Researcher: This site on an Alteribacillus aspartyl protease mixes aromatic and aliphatic side chains with several carboxylates. How does a minibinder cover the greasy parts while accommodating the charges?

Target: MDLTVQNGLLTTTMTIFFQNKSLTVDEIIIDTGSTHTMISADVVSDIDITYQNNDPIYEAYGIGGSAYFFTKTMDEIHIGSYVWTHHPIDIGTLPPRHNGLIGLDLLMKQPLMIDFQKQILHSSMKNTSM

Starting binder: SKRERKLEAMLAFLHQIIIQKDNADPEPGPLSQAEQDRLERILRERVEAVARANGNGEASYSEGLAVAMKIVEETRAERAAQ

Here is the predicted structure of the unmutated complex.
Amino acid sequence: MDLTVQNGLLTTTMTIFFQNKSLTVDEIIIDTGSTHTMISADVVSDIDITYQNNDPIYEAYGIGGSAYFFTKTMDEIHIGSYVWTHHPIDIGTLPPRHNGLIGLDLLMKQPLMIDFQKQILHSSMKNTSM
Amino acid sequence: SKRERKLEAMLAFLHQIIIQKDNADPEPGPLSQAEQDRLERILRERVEAVARANGNGEASYSEGLAVAMKIVEETRAERAAQ
Repeated sequence: MDLTVQNGLLTTTMTIFFQNKSLTVDEIIIDTGSTHTMISADVVSDIDITYQNNDPIYEAYGIGGSAYFFTKTMDEIHIGSYVWTHHPIDIGTLPPRHNGLIGLDLLMKQPLMIDFQKQILHSSMKNTSM
Repeated sequence: SKRERKLEAMLAFLHQIIIQKDNADPEPGPLSQAEQDRLERILRERVEAVARANGNGEASYSEGLAVAMKIVEETRAERAAQ
């Protein structure tokens, strides 16, 4: 599948399914330096996915103090032909114009490879079961 | 309304951070109901100020969550200094 470069970062499209709701989000950054997959709170609020009582909160420490993210477990996450089920995504405030980050928590669970020169994501498996 | 639901979600987020910080770091102890009510008023005021500064007259959900986080951190810093 073709990837897109935005502001020097490799991005793709991700579709999330939560209860009876779905959302397709463009310009999600592929970030091998992140252990958590994240989505901007503004992006998911468009389909009324917001903090609910007892949603887990993850606290991250960084420059300027603590940041807090709430977690929703998605029914499905789709990136191209790859699918994850019942997988958590952290939701919170990201820098301006950042829609989200795909972290190693998703990337390492699929047999995928990235060709950086061709800007493509493809299967690391040479066999195709039809 | 959708704006009212977003504000309710911001307030719920503020409340949960207060509980988690109180549980994880018990000094100087939990906030009273009156103190929590004051922080909720401060959240509403700051979210409105952000909305006035924005070109569309609204604070985004991410902006409201950031305000909530900052209110909690400021309040705990003030209490620790006492």

Modeller: The structures and outcomes here are all predictions, with no measured affinities behind them.

Researcher: The first candidate is K2V, in binder helix 1, where the lysine has no steady target contact.

Modeller: It is predicted to be neutral, so K2 stays. Valine makes no lasting contact either.

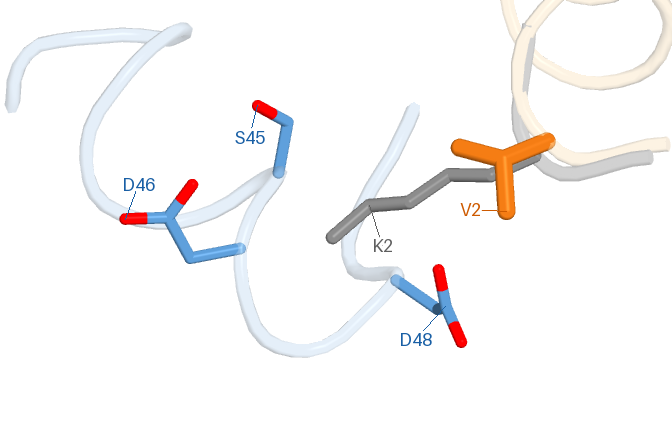
K2V near target S45, D46 and D48, with the old side chain gray, the new one orange and target residues blue. The close-ups each come from a single predicted structure, whose polar contacts are dashed; the description keeps to bonds found in a majority of the models.

Researcher: What about Q20M, E27G and E73R together? Q20 grazes target I57, loop residue E27 has no steady partner, and E73 in helix 3 hydrogen-bonds to target Y68 near the like-charged E59.

Modeller: They are predicted to improve binding, giving the best design so far. M20 rests against I57 and Y68, R73 hydrogen-bonds to the target's S66 backbone, and G27 stays free. Added nonpolar contact and relief of repulsion are both plausible, but neither is isolated.

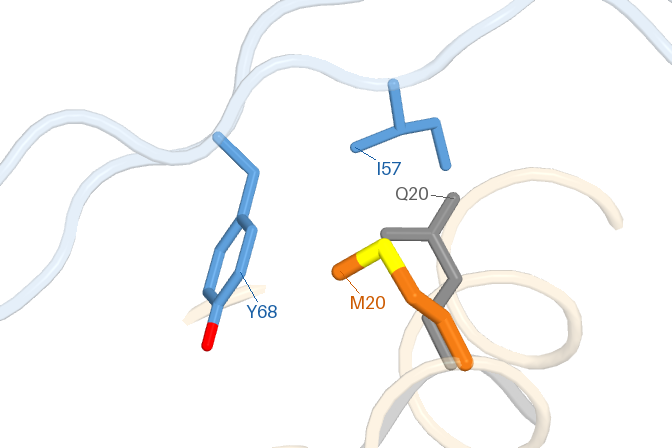
Q20M with target I57 and Y68.

Researcher: And K21E with D37E? K21 forms a salt bridge with target E59, while D37 in helix 2 is off the interface.

Modeller: The pair is predicted to be neutral and is not kept. E21 leans on and hydrogen-bonds to target Y68, perhaps offsetting the lost bridge. E37 finds no partner.

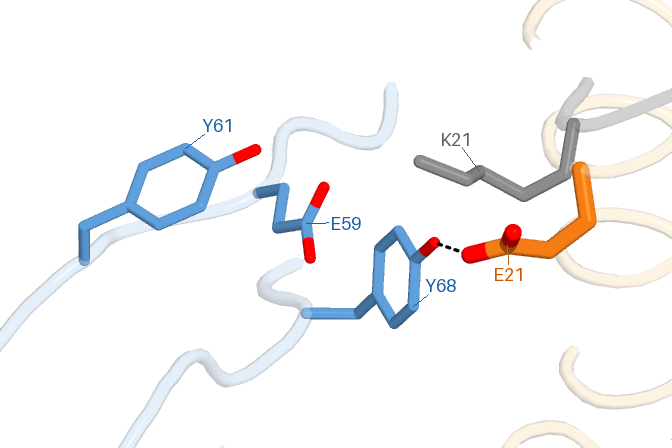
K21E with target E59, Y61 and Y68.

Researcher: Q16 in helix 1 lies against target Y51 and I57. What does Q16R do?

Modeller: That is a predicted gain, and R16 joins the best design so far. It touches the same residues, while binder R76 gains a hydrogen bond to target Y68 and K21 loses its bridge. A long, positive side chain may suit this nonpolar patch with acidic surroundings.

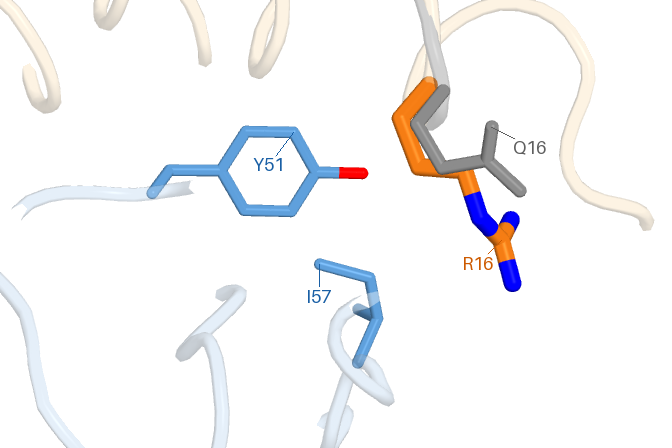
Q16R with target Y51 and I57.

Researcher: How does V50E fare? This helix 2 valine makes no steady contact with the target.

Modeller: It is computed to be strongly unfavorable and is dropped. E50 stays off the target too. Elsewhere, binder R76 loses its bond to Y68 while R5 and K21 gain contacts, which does not clearly explain the result.

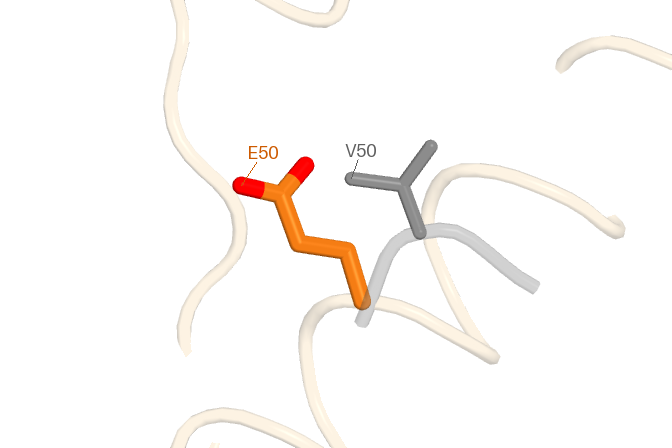
V50E, with no target residue close enough to draw.

Researcher: Take K2N, Y61T and M69E. K2 brushes target D48. In helix 3, Y61 covers target A41, S45, T50 and F70 and hydrogen-bonds to D42 and Y51, while M69 touches A67 and Y68.

Modeller: A large predicted loss rules them out. T61 keeps only A41 and its backbone bond to D42. E69 retains its neighbors and bonds to the Y68 backbone, and N2 is free. Losing the broad ring is a likely cause, though the edits are not separated.

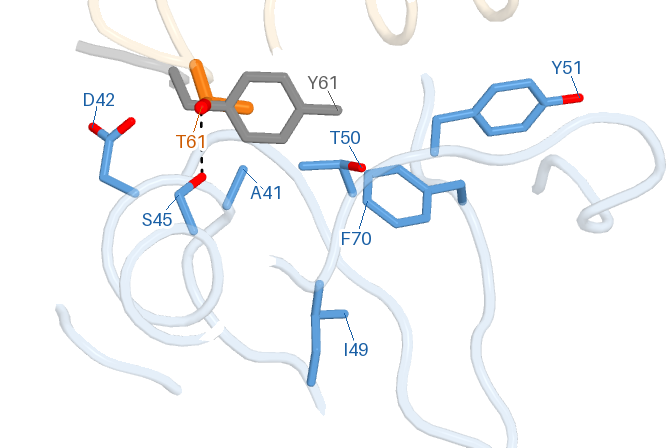
Y61T with target A41, D42, S45, T50, Y51 and F70.

Researcher: What of I17L, N23K and L65M? I17 contacts target I57 and Y68, N23 grazes the target's Y61, and L65 skims target A41, F70, G92 and T93.

Modeller: The set is predicted to impair binding severely and is discarded. L17 keeps its partners, K23 has none, and M65 settles against F70 and G92. Binder F13 loses F70 and S62 loses a bond to D42, so methionine may be crowding its neighbors.

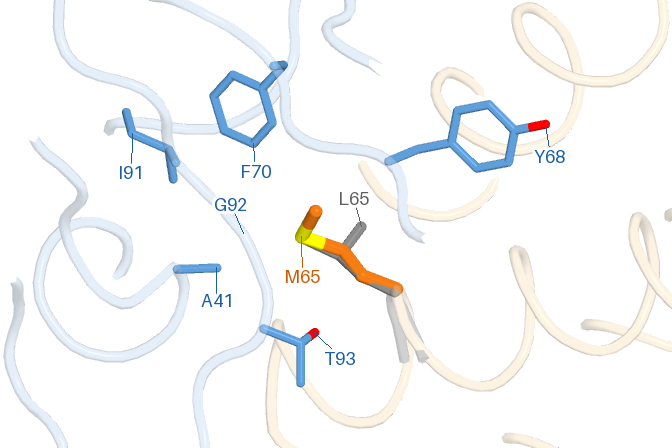
L65M with target A41, F70, G92 and T93.

Researcher: Suppose we make K6H and R16L. K6 only just reaches target S45, and R16 lies on Y51 and I57.

Modeller: The pair is predicted to be strongly deleterious, so both originals stay. H6 lightly touches S45, D48 and T50, and L16 keeps arginine's partners. Removing two positive charges beside an acidic surface could account for it.

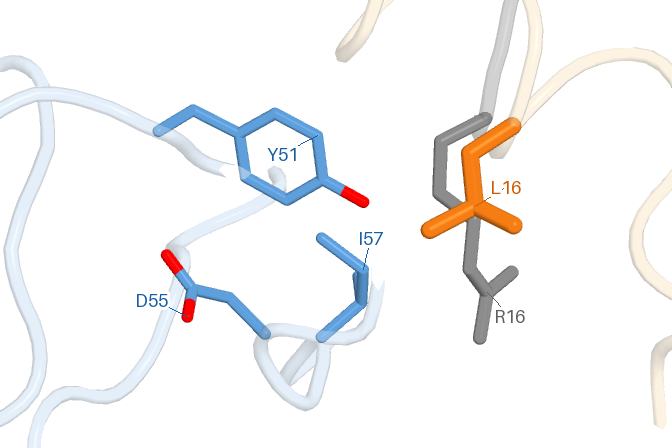
R16L with target Y51, D55 and I57.

Researcher: How about S62Y, L65Q and R76V in helix 3? S62 hydrogen-bonds to target D42 and T93, L65 makes only glancing contacts, and R76 bonds to target Y68.

Modeller: This is a heavy predicted loss, and none is kept. The binder cannot be placed reliably, so its new contacts are unknown. Tyrosine may be too bulky for serine's niche, but any of the edits could contribute.

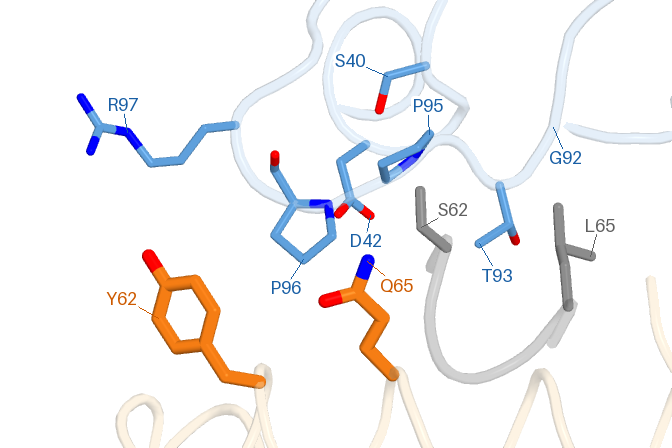
S62Y and L65Q laid onto the earlier design's pose, near target D42, G92, T93 and P96.

Researcher: And A12Q with I17L? A12 touches target Y51, and I17 touches I57 and Y68.

Modeller: They are computed to be unfavorable and are left out. Both keep their partners, so the contacts give no explanation. Both candidates containing L17 fare worse, which casts suspicion on it without isolating it.

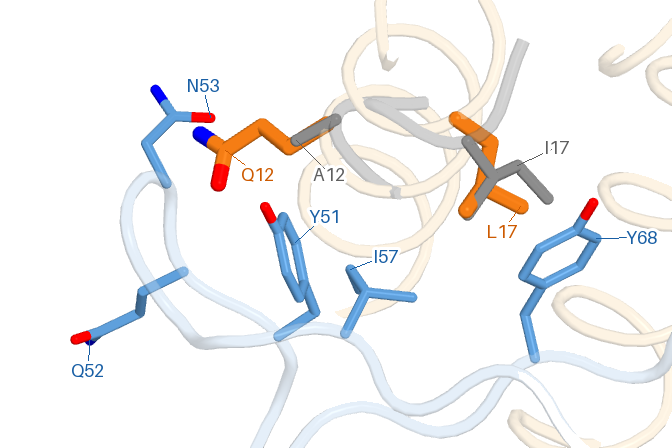
I17L and A12Q with target Y51, I57 and Y68.

Researcher: Consider F13H and L65Y. F13 in helix 1 contacts target Y51, I57, Y68 and F70, while L65 sits loosely by F70 and T93.

Modeller: The combination is predicted to impair binding greatly and is set aside. H13 loses Y68, while Y65 touches T93 and bonds to the target's S66 backbone. Binder I17 also loses I57. A smaller, more polar ring probably suits this hydrophobic cluster less well, though Y65 may share the blame.

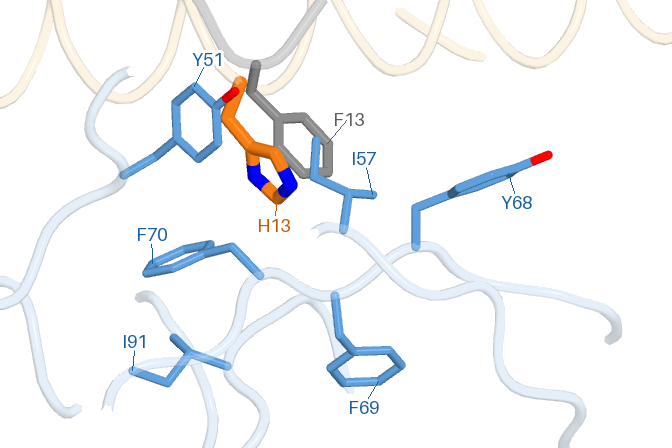
F13H with target Y51, I57, Y68 and F70.

Researcher: What happens with V50E plus S60T? V50 is off the interface, and loop residue S60 hydrogen-bonds to target D42.

Modeller: Together they are predicted to be beneficial and become the best design so far. T60 only brushes D42, and E50 remains free. The binder shifts: K2 engages target D46 and R5 pairs with D48, while binder Y61 gives up S45, T50 and Y51. Since V50E alone is a large predicted loss, the gain seems to need T60, alone or in combination.

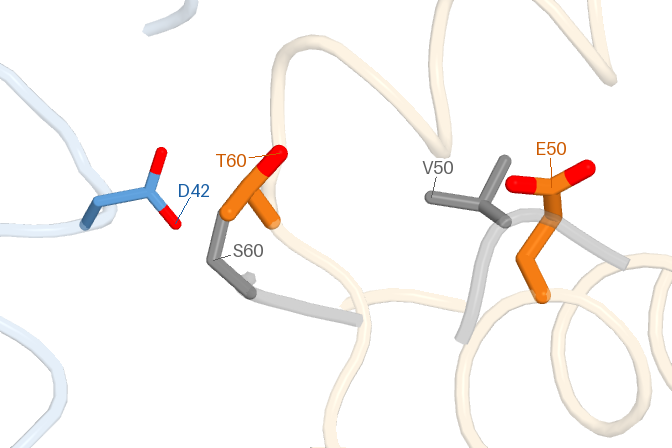
S60T and V50E, with target D42.

Researcher: From there, what do R16Q and A53E give? R16 now hydrogen-bonds to target Y51 and rests on I57. A53 in helix 2 has no target partner.

Modeller: The result is a large predicted loss, so neither carries forward. Q16 touches both residues but lacks the hydrogen bond, and E53 is free. The binder moves again, and its Y61 regains the earlier contacts at the expense of packing against D42 and T93. Both edits make the binder more negative, which may suit this site poorly.

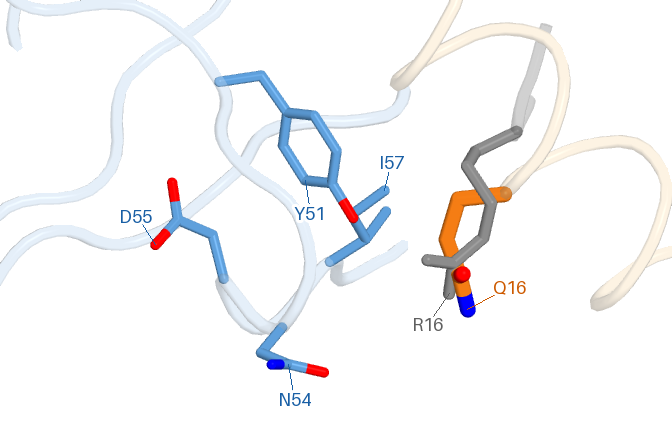
R16Q with target Y51, N54, D55 and I57.

Researcher: And those two edits plus G27K, at a loop position with no steady contact?

Modeller: That too is computed to be highly unfavorable and is dropped. Q16 again lacks the bond, K27 and E53 find no partners, and binder K2 and K6 lose contacts with target D46. Positive charge away from the interface apparently cannot compensate.

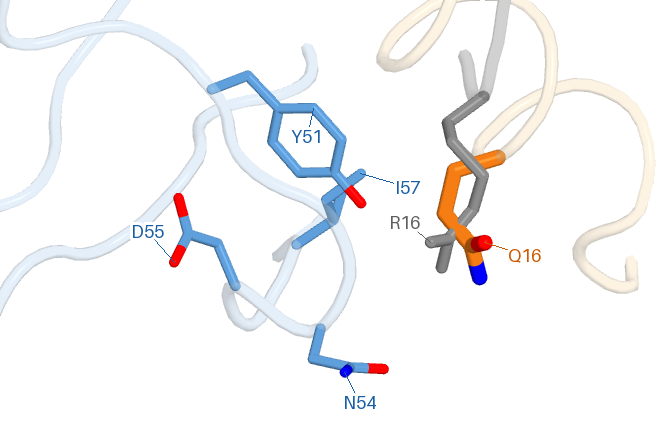
R16Q in this candidate, with target Y51, N54, D55 and I57.

Researcher: A9 in helix 1 sits against target T50. What about A9R?

Modeller: It is predicted to be deleterious, so alanine stays. R9 still touches T50 but gains no salt bridge, and binder Y61 loses T93. The spot probably favors a small side chain.

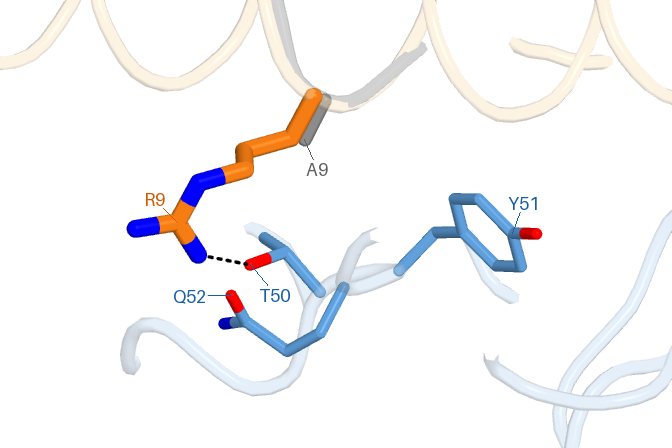
A9R with target T50, Y51 and Q52.

Researcher: What about R5Y, F13V and Y61N? R5 pairs with target D48, F13 spans Y51, I57 and Y68 through F70, and binder Y61 contacts A41, D42 and T93.

Modeller: They are predicted to be severely deleterious and are not kept. No dependable binding arrangement emerges. Removing a charge and two interface rings at once plausibly leaves too little to hold the binder.

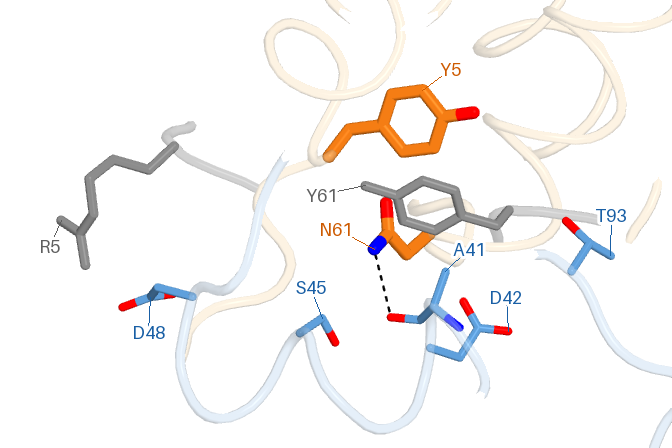
Y61N and R5Y near target A41, D42, S45, D48 and T93.

Researcher: Which design is best overall, and what does this target want?

Modeller: The best carries Q16R, Q20M, E27G, V50E, S60T and E73R. Its predicted binding is much better than the starting design's, with a confidently modelled interface.

Final binder: SKRERKLEAMLAFLHRIIIMKDNADPGPGPLSQAEQDRLERILRERVEAEARANGNGEATYSEGLAVAMKIVRETRAERAAQ

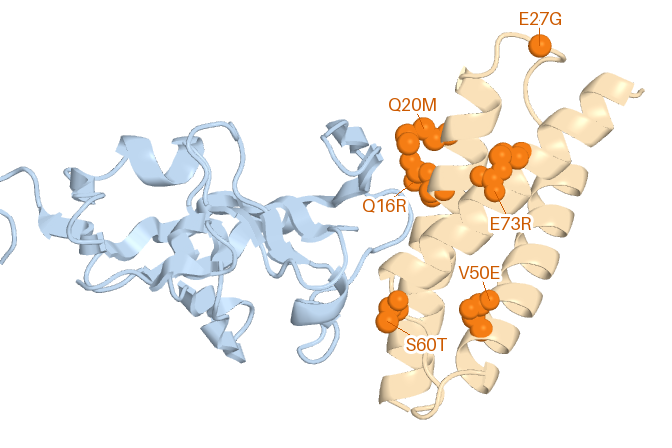
The whole final complex, with the target pale blue, the binder pale orange and side chains that differ from the start as orange spheres.

Modeller: The predictions favor nonpolar binder residues F13, I17 and M20 over the target patch around I57 and Y68, with R16 reaching Y51. They favor a broad ring at binder position 61 against target A41, D42 and T93, with L65 nearby and a small residue at 9. Around the edge, binder K2, R5, K6 and K21 meet target D46, D48 and E59, though K2 and K21 appear replaceable in earlier designs.

They disfavor V50E without S60T, and arginine at 9, so positive charge needs the proper placement. Mostly on the evidence of combined edits, they also argue against shrinking the rings at 13 and 61, removing the charge at 16, or adding bulk at 62.